A binder for this site on MmarC6_0221, a UPF0305 protein from Methanococcus maripaludis, has to cover exposed hydrophobic side chains on the target's helices while accommodating the charged groups beside them. The starting design is a 63-residue minibinder. Nothing here is measured: structures and binding outcomes alike come from a predictive model.

Target sequence: MKSRNFFSKLKEESYDVGIFDLMNAKVYLEKDLTYLPEDYKKGYLEDFFTFFPEVLREIKNKTEEEIEDFEINEEEIKKVDSRICSMGSIGASRDSYEKLVKTVINYLIFINKRPLHALTTRFPGGKQIIEKNGNYYCPIKNAQSNELSICEFCICKDLNEL

Starting binder: SEEKEKRILRILEKVLKILKSADSLKKGMRIAKKAAEENEDYTKEEKKAVKDFVKLYGRLNGN

Folding the sequences together gives this model.
């Protein structure tokens, strides 16, 4: 599949993700993370709901002509979508969360080729994603976490490789 | 409850009208936040919902 064609699809999908979907997704994720330590949960939610809406806005505003055209393996797209659909609980607020995540994650992985977390996100131990020589290095690459089950497809390398 | 959720939805629809009708994003956000903070009929939960909504709206539509 051509990347510009895939981007056009994501852009159309992005118009179905509005402000009320963002509110529903926030409520869903707050409940899904109930058992995490409160300090960690608060920081994670703040970072998520700063980064993902801004990426969504970027998708809505960017034109197909601004996207470099290249081939994407459709089987990789199917793997990512399958992984997203298997995450978390099912329900009405889940549908809003899934729409948001599918649109933004597919864009970051296949189109924009950027990390799935903001560069300003702080991980345990005060660590952050490092950008060096055109590569991204993530402190939680290959770490076990439900919110990080998509890490296999993230462009980041393991920070320990530095 | 379902009635709590319906009331919050009605409040957020009013907030959305303020945000869309304002001269600028910054002015709309300031007006909407202040109106909710000063509304004695809103519960703490309703005020929090408005603050969250306005913040998300700004991130979605900013710059």
């Amino acid at each position: 599949m051509k990347s510009r064609n895939f981007f056009s699809k994501l852009k159309e999908e992005s118009y179905d993700v509005g402000i009320f979907d963002l509110m529903n997704a926030k409520v869903y994720l707050e409940k899904d993370l109930t058992y995490l330590p409160e300090d960690y949960k608060k920081g994670y939610l703040e970072d998520f709901f700063t980064f993902f809406p801004e990426v969504l806005r970027e998708i809505k505003n960017k034109t197909e002509e601004e996207i470099e055209d290249f081939e994407i393996n459709e089987e990789e797209i199917k793997k990512v979508d399958s992984r997203i659909c298997s995450m978390g609980s099912i329900g009405a607020s889940r549908d809003s969360y899934e729409k948001l995540v599918k649109t933004v994650i597919n864009y970051l992985i296949f189109i924009n080729k950027r990390p799935l977390h903001a560069l300003t996100t702080r991980f345990p131990g005060g660590k952050q994603i490092i950008e060096k020589n055109g590569n991204y290095y993530c402190p939680i690459k290959n770490a076990q976490s439900n919110e990080l089950s998509i890490c296999e497809f993230c462009i980041c390398k393991d920070l320990n490789e530095l | 409850s379902e009635e709590k959720e319906k009331r919050i939805l009605r409040i957020l629809e009013k907030v959305l009208k303020i945000l869309k009708s304002a001269d600028s994003l910054k002015k709309g956000m300031r007006i909407a936040k202040k109106a909710a903070e000063e509304n004695e009929d809103y519960t703490k939960e309703e005020k929090k919902a408005v603050k969250d909504f306005v913040k998300l709206y700004g991130r979605l539509n900013g710059n």

The binder's third helix lays Phe53, Leu56, Tyr57 and Leu60 across a target patch that includes Ile19, Phe20, Leu22, Met23 and Phe49. Leucines from its first helix meet target Phe20, and its Asp52 and Lys55 form salt bridges with target Lys26 and Glu46. Each mutant is built on, and compared with, the current lead, initially this design.

Glu13→Lys reverses the charge of a first-helix binder residue that only grazes target Phe20. Predicted binding under this substitution is preserved, and the current lead stays. Lysine grazes the same ring, suggesting that the sign of the charge matters little here.

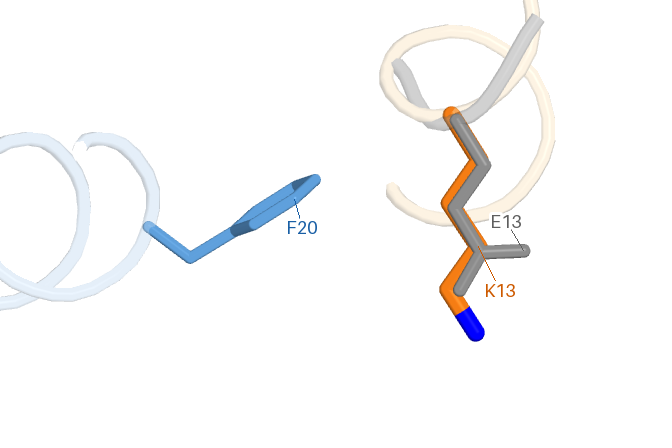
Glu13→Lys beside target Phe20, with the old side chain gray, the new one orange and target residues blue. The close-ups each come from a single predicted structure, whose polar contacts are dashed; the text goes by what most predictions agree on, which may be fewer bonds.

Phe53→Leu and Gly62→Asp come together. Binder Phe53 rests on target Ile19, Phe20 and Met23, while Gly62, in the terminal loop, makes a backbone hydrogen bond to target Arg57. With this pair, the binder is predicted to grip far worse, and both are dropped. The model cannot place the mutant reliably, so its contacts are unknown. Losing the aromatic ring is a plausible cause, but the aspartate may contribute.

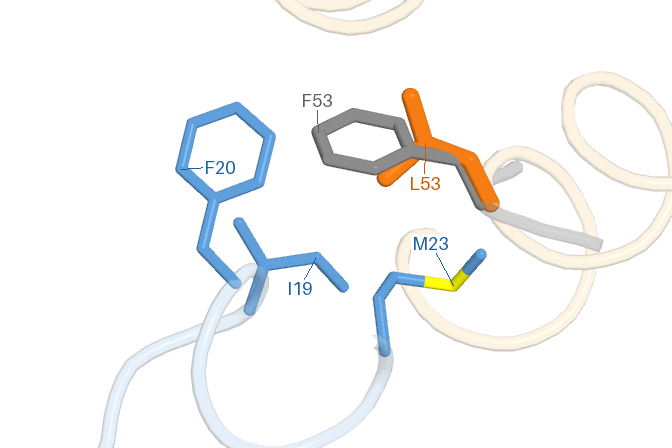
Phe53→Leu with target Ile19, Phe20 and Met23.

Asp52→Phe replaces the third-helix partner in the salt bridge to target Lys26. The model estimates that it boosts binding, and this mutant becomes the current lead. The ring lies against target Met23, Lys26 and Phe49. Lysine has a hydrocarbon stem, so covering all three probably buries enough nonpolar surface to outweigh the ion pair, at least in this background.

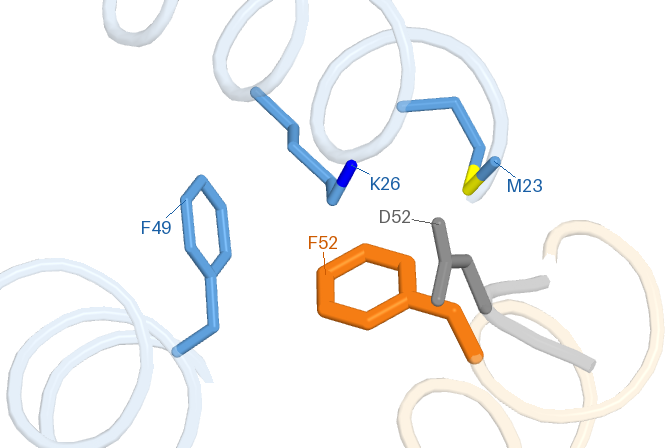
Asp52→Phe with target Met23, Lys26 and Phe49.

Phe52→Glu removes that ring, and Arg59→Leu replaces a third-helix residue that touches target Phe49, Thr50 and Glu54 and hydrogen-bonds to the first two. The short version for the pair: likely no change in predicted binding, so neither is kept. Binder Glu52 touches target Met23 and restores the salt bridge, while Leu59 retains only a backbone hydrogen bond to target Arg57. The substitutions could be individually neutral or could offset each other.

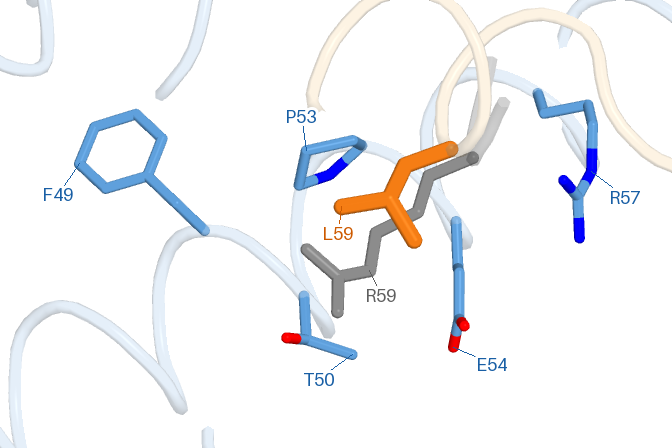
Arg59→Leu with target Phe49, Thr50, Pro53, Glu54 and Arg57.

Gly62→Trp adds a large ring where the binder's backbone bonds to target Arg57. Should the binder carry it, affinity is expected to hold steady, and glycine stays. Tryptophan keeps the bond and leans on that arginine, but contact from a potentially mobile chain end may be worth little.

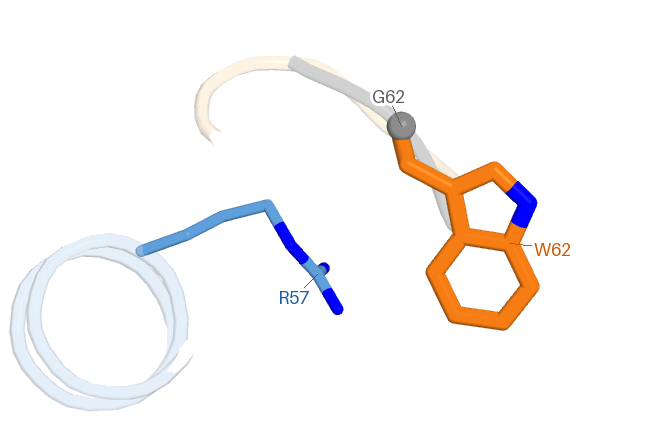
Gly62→Trp with target Arg57.

Glu13→Ala shortens the binder side chain that brushes target Phe20. Modelled binding is impaired, and the substitution is discarded. Alanine makes no lasting contact, and binder Leu9 and Leu12 also lose target Phe20. Since lysine is tolerated, a long side chain here may help position the first helix.

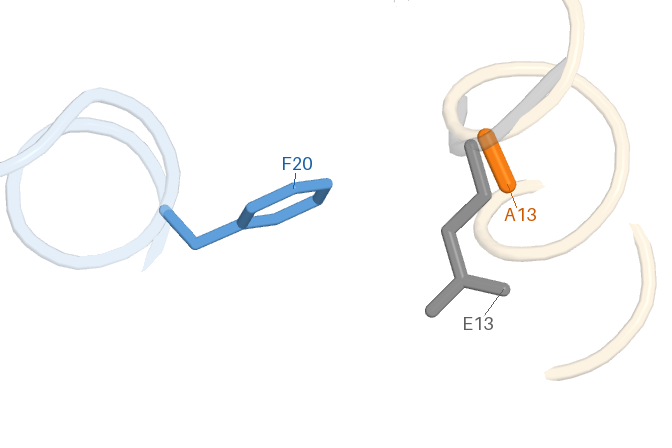
Glu13→Ala with target Phe20.

Asn61→His and Gly62→Val alter two binder residues near target Arg57, the first skimming it and the second bonding through its backbone. With both, the binder is predicted to grip about the same, leaving the current lead in place. Histidine remains marginal, and valine adds side-chain contact with that arginine, again without apparent benefit.

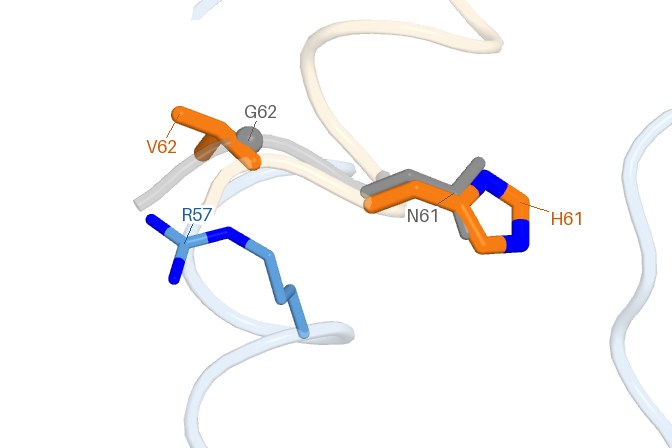
Gly62→Val and Asn61→His with target Arg57.

Leu60→Trp enlarges a third-helix residue seated among target Ile19, Leu22, Pro53 and Leu56. The model estimates that this greatly diminishes binding, so leucine stays. Tryptophan trades target Ile19 for target Lys60, binder Leu56 loses target Phe49, and the first helix's contacts shift. The ring is probably too bulky for this hollow and displaces the binder.

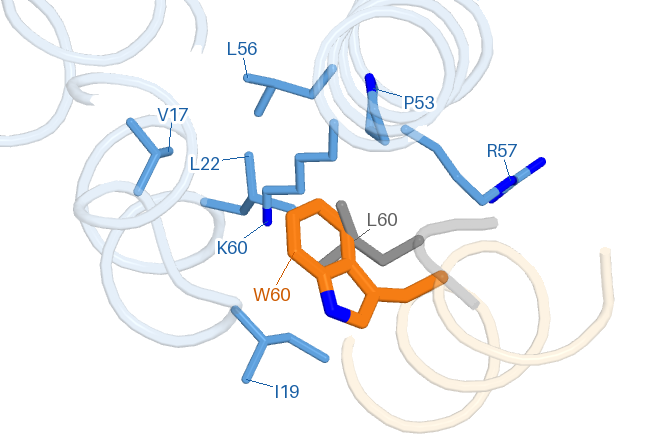
Leu60→Trp with target Ile19, Leu22, Pro53, Leu56 and Lys60.

Arg59→Val removes the binder side chain that hydrogen-bonds to target Thr50 and the backbone of target Phe49. The short version of the prediction: likely no change, and valine is not kept. It touches target Pro53 and Glu54, while binder Lys55 takes up a bond to target Thr50. These contacts may compensate for those lost.

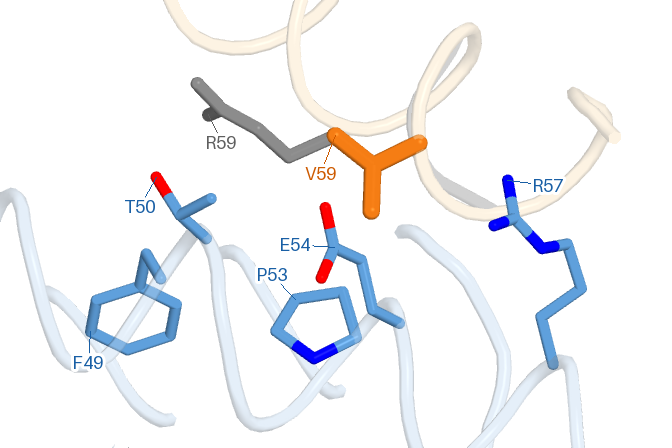
Arg59→Val with target Phe49, Thr50, Pro53, Glu54 and Arg57.

Ile31→Leu and Arg59→Leu change a second-helix residue with no stable target contact and that same hydrogen-bonding arginine. Should the binder carry both, its affinity is predicted to rise, making this the current lead. Leu31 stays off the interface, while Leu59 meets target Thr50, Pro53 and Glu54. Binder Lys55, Leu56 and Tyr57 gain target Thr50, Met23 and Ile19, respectively. Leucine at 59 may seat the helix better, but an internal effect of Leu31 cannot be separated from that.

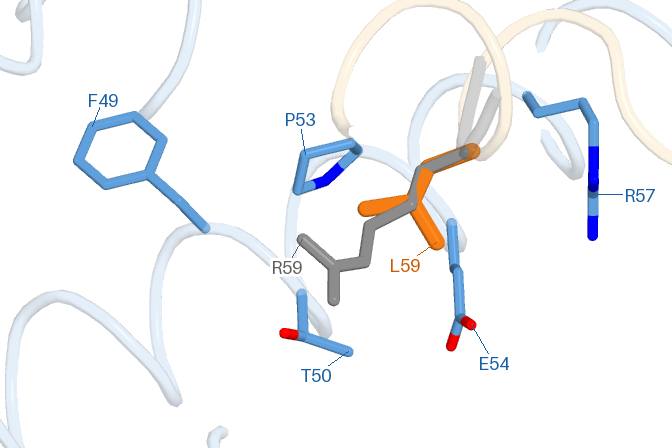
Arg59→Leu among target Phe49, Thr50, Pro53, Glu54 and Arg57.

Phe53→Ala removes the binder ring covering target Ile19, Phe20 and Met23, and Lys55→Arg changes the partner of target Thr50. Computed binding under the pair is impaired, and neither is carried forward. Alanine reaches only target Met23, and binder Leu56 loses much of its packing, although Arg55 hydrogen-bonds to target Phe49 and Thr50. Lost hydrophobic coverage seems the likelier cause, though it is not isolated.

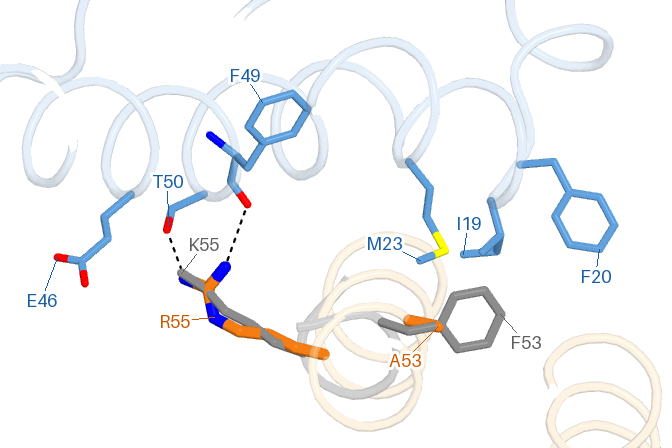
Phe53→Ala and Lys55→Arg with target Ile19, Phe20, Met23, Glu46, Phe49 and Thr50.

Leu56→Ile moves the branch point of a binder side chain touching target Ile19, Leu22, Met23 and Phe49. With it, the modelled grip is about the same, and leucine remains. Isoleucine keeps all but target Met23, suggesting some freedom of shape at this size.

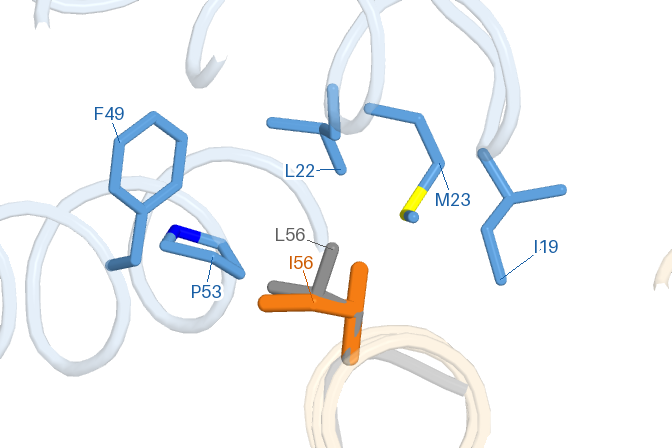
Leu56→Ile with target Ile19, Leu22, Met23, Phe49 and Pro53.

Leu59→Arg and Asn61→Tyr replace the binder's leucine over target Thr50, Pro53 and Glu54 and its asparagine skimming target Arg57. The model estimates diminished binding, so both are dropped. Arginine regains its hydrogen bonds and pairs with target Glu46, while tyrosine makes only glancing contact. Binder Leu56 loses target Met23 and Tyr57 loses target Ile19, so the polar gains may not repay the lost packing. Either substitution could be responsible.

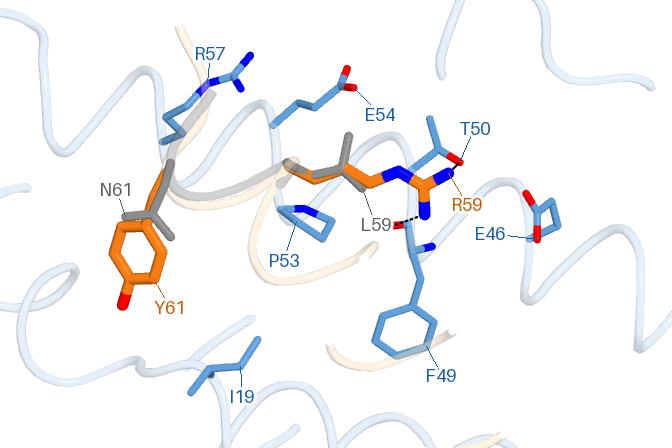
Leu59→Arg and Asn61→Tyr with target Ile19, Glu46, Phe49, Thr50, Glu54 and Arg57.

Lys55→Leu and Leu60→Ile alter the binder's hydrogen-bond donor to target Thr50 and its residue among target Ile19, Leu22, Pro53 and Leu56. The short version: likely far worse binding in the model, and the current lead stands. Leu55 finds no steady partner, and Ile60 loses target Leu56. Isoleucine's branching near the backbone may fit the hollow poorly, though the change at 55 could share the blame.

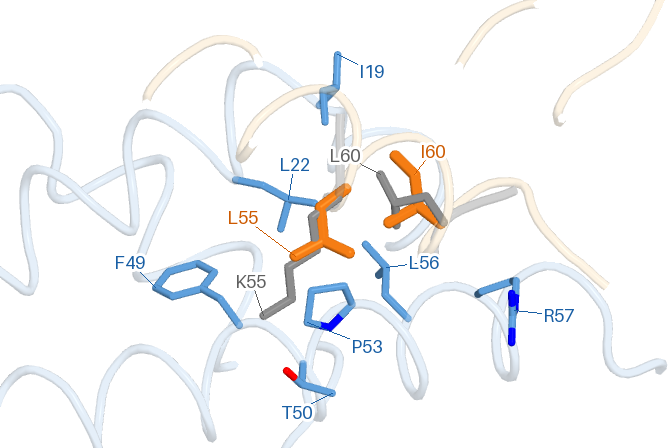
Leu60→Ile and Lys55→Leu with target Ile19, Leu22, Thr50, Pro53 and Leu56.

Glu38→Asp shortens a second-helix residue without steady target contact, and Phe52→Asp removes the ring on target Met23, Lys26 and Phe49. Should the binder carry both, affinity is expected to hold steady, and neither is adopted. Asp52 still touches target Met23 and Lys26 but sits near the like charge of target Glu30. New salt bridges from binder Lys48 and Lys55 to target Glu30 and Glu46 may compensate, so the ring's advantage appears to depend on context.

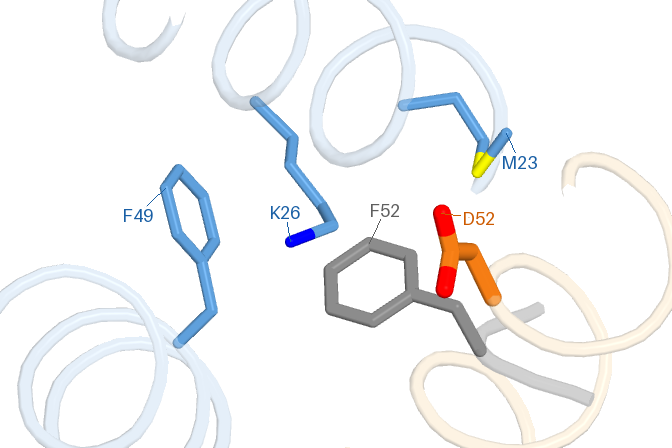
Phe52→Asp with target Met23, Lys26 and Phe49.

Leu60→Phe and Asn61→Tyr put aromatic rings at the binder positions that fill the hollow by target Leu22 and brush target Arg57. Predicted binding under the pair is severely impaired, and both are discarded. Phe60 exchanges target Ile19 and Pro53 for Gly18 and Lys60, Tyr61 makes no stable contact, and binder Leu59 loses its backbone bond to target Arg57. The resemblance to tryptophan suggests excess bulk at 60, although Tyr61 also appears in another weakened mutant.

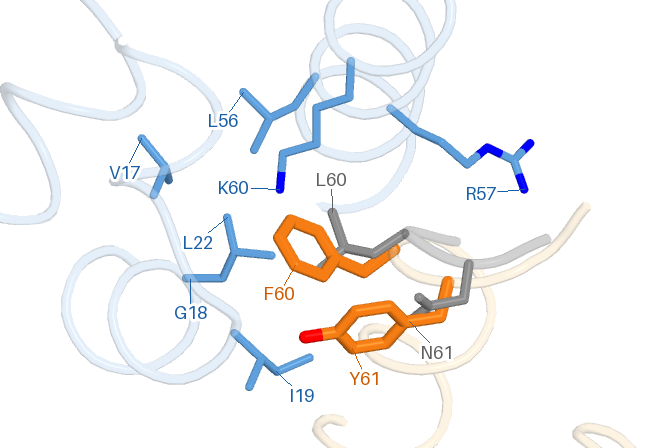
Leu60→Phe and Asn61→Tyr with target Gly18, Ile19, Leu22, Leu56, Arg57 and Lys60.

Lys33→Arg and Lys55→Arg conserve charge at a second-helix position off the interface and at the binder's link to target Thr50. With both, the binder is predicted to grip slightly better, and this mutant becomes the current lead. Neither arginine holds a steady target contact, so the contacts do not explain the gain.

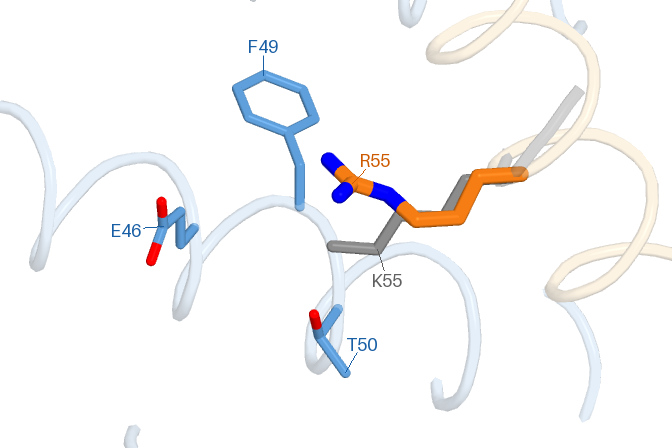
Lys55→Arg with target Glu46, Phe49 and Thr50.

This mutant is the best design overall and is predicted to bind far better than the start. It carries Ile31→Leu, Lys33→Arg, Asp52→Phe, Lys55→Arg and Arg59→Leu, and its interface is modelled with confidence.

Final binder: SEEKEKRILRILEKVLKILKSADSLKKGMRLARKAAEENEDYTKEEKKAVKFFVRLYGLLNGN

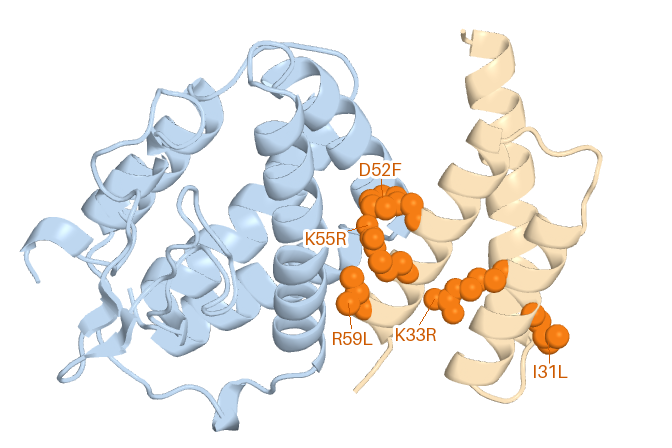
The final complex, with the target pale blue, the binder pale orange and side chains that differ from the start as orange spheres.

The predictions favor a continuous hydrophobic face on the binder's third helix. Phe52, Phe53, Leu56 and Tyr57 cover the target patch around Ile19, Met23 and Phe49, supported by binder Leu9 and Leu12 on target Phe20. Position 56 accepts leucine or isoleucine, and phenylalanine at 52 helps, although acids there break even in paired substitutions. Leucine is favored at 60 and, less certainly, at 59, with the backbone at 59 and 62 bonding to target Arg57. The predictions argue against aromatic residues at 60 and alanine at 13. On paired evidence only, they also discourage shrinking Phe53 or introducing Ile60, Leu55, Tyr61 or Asp62. Extra salt bridges and bulk at the binder's tail bring no reliable predicted gain.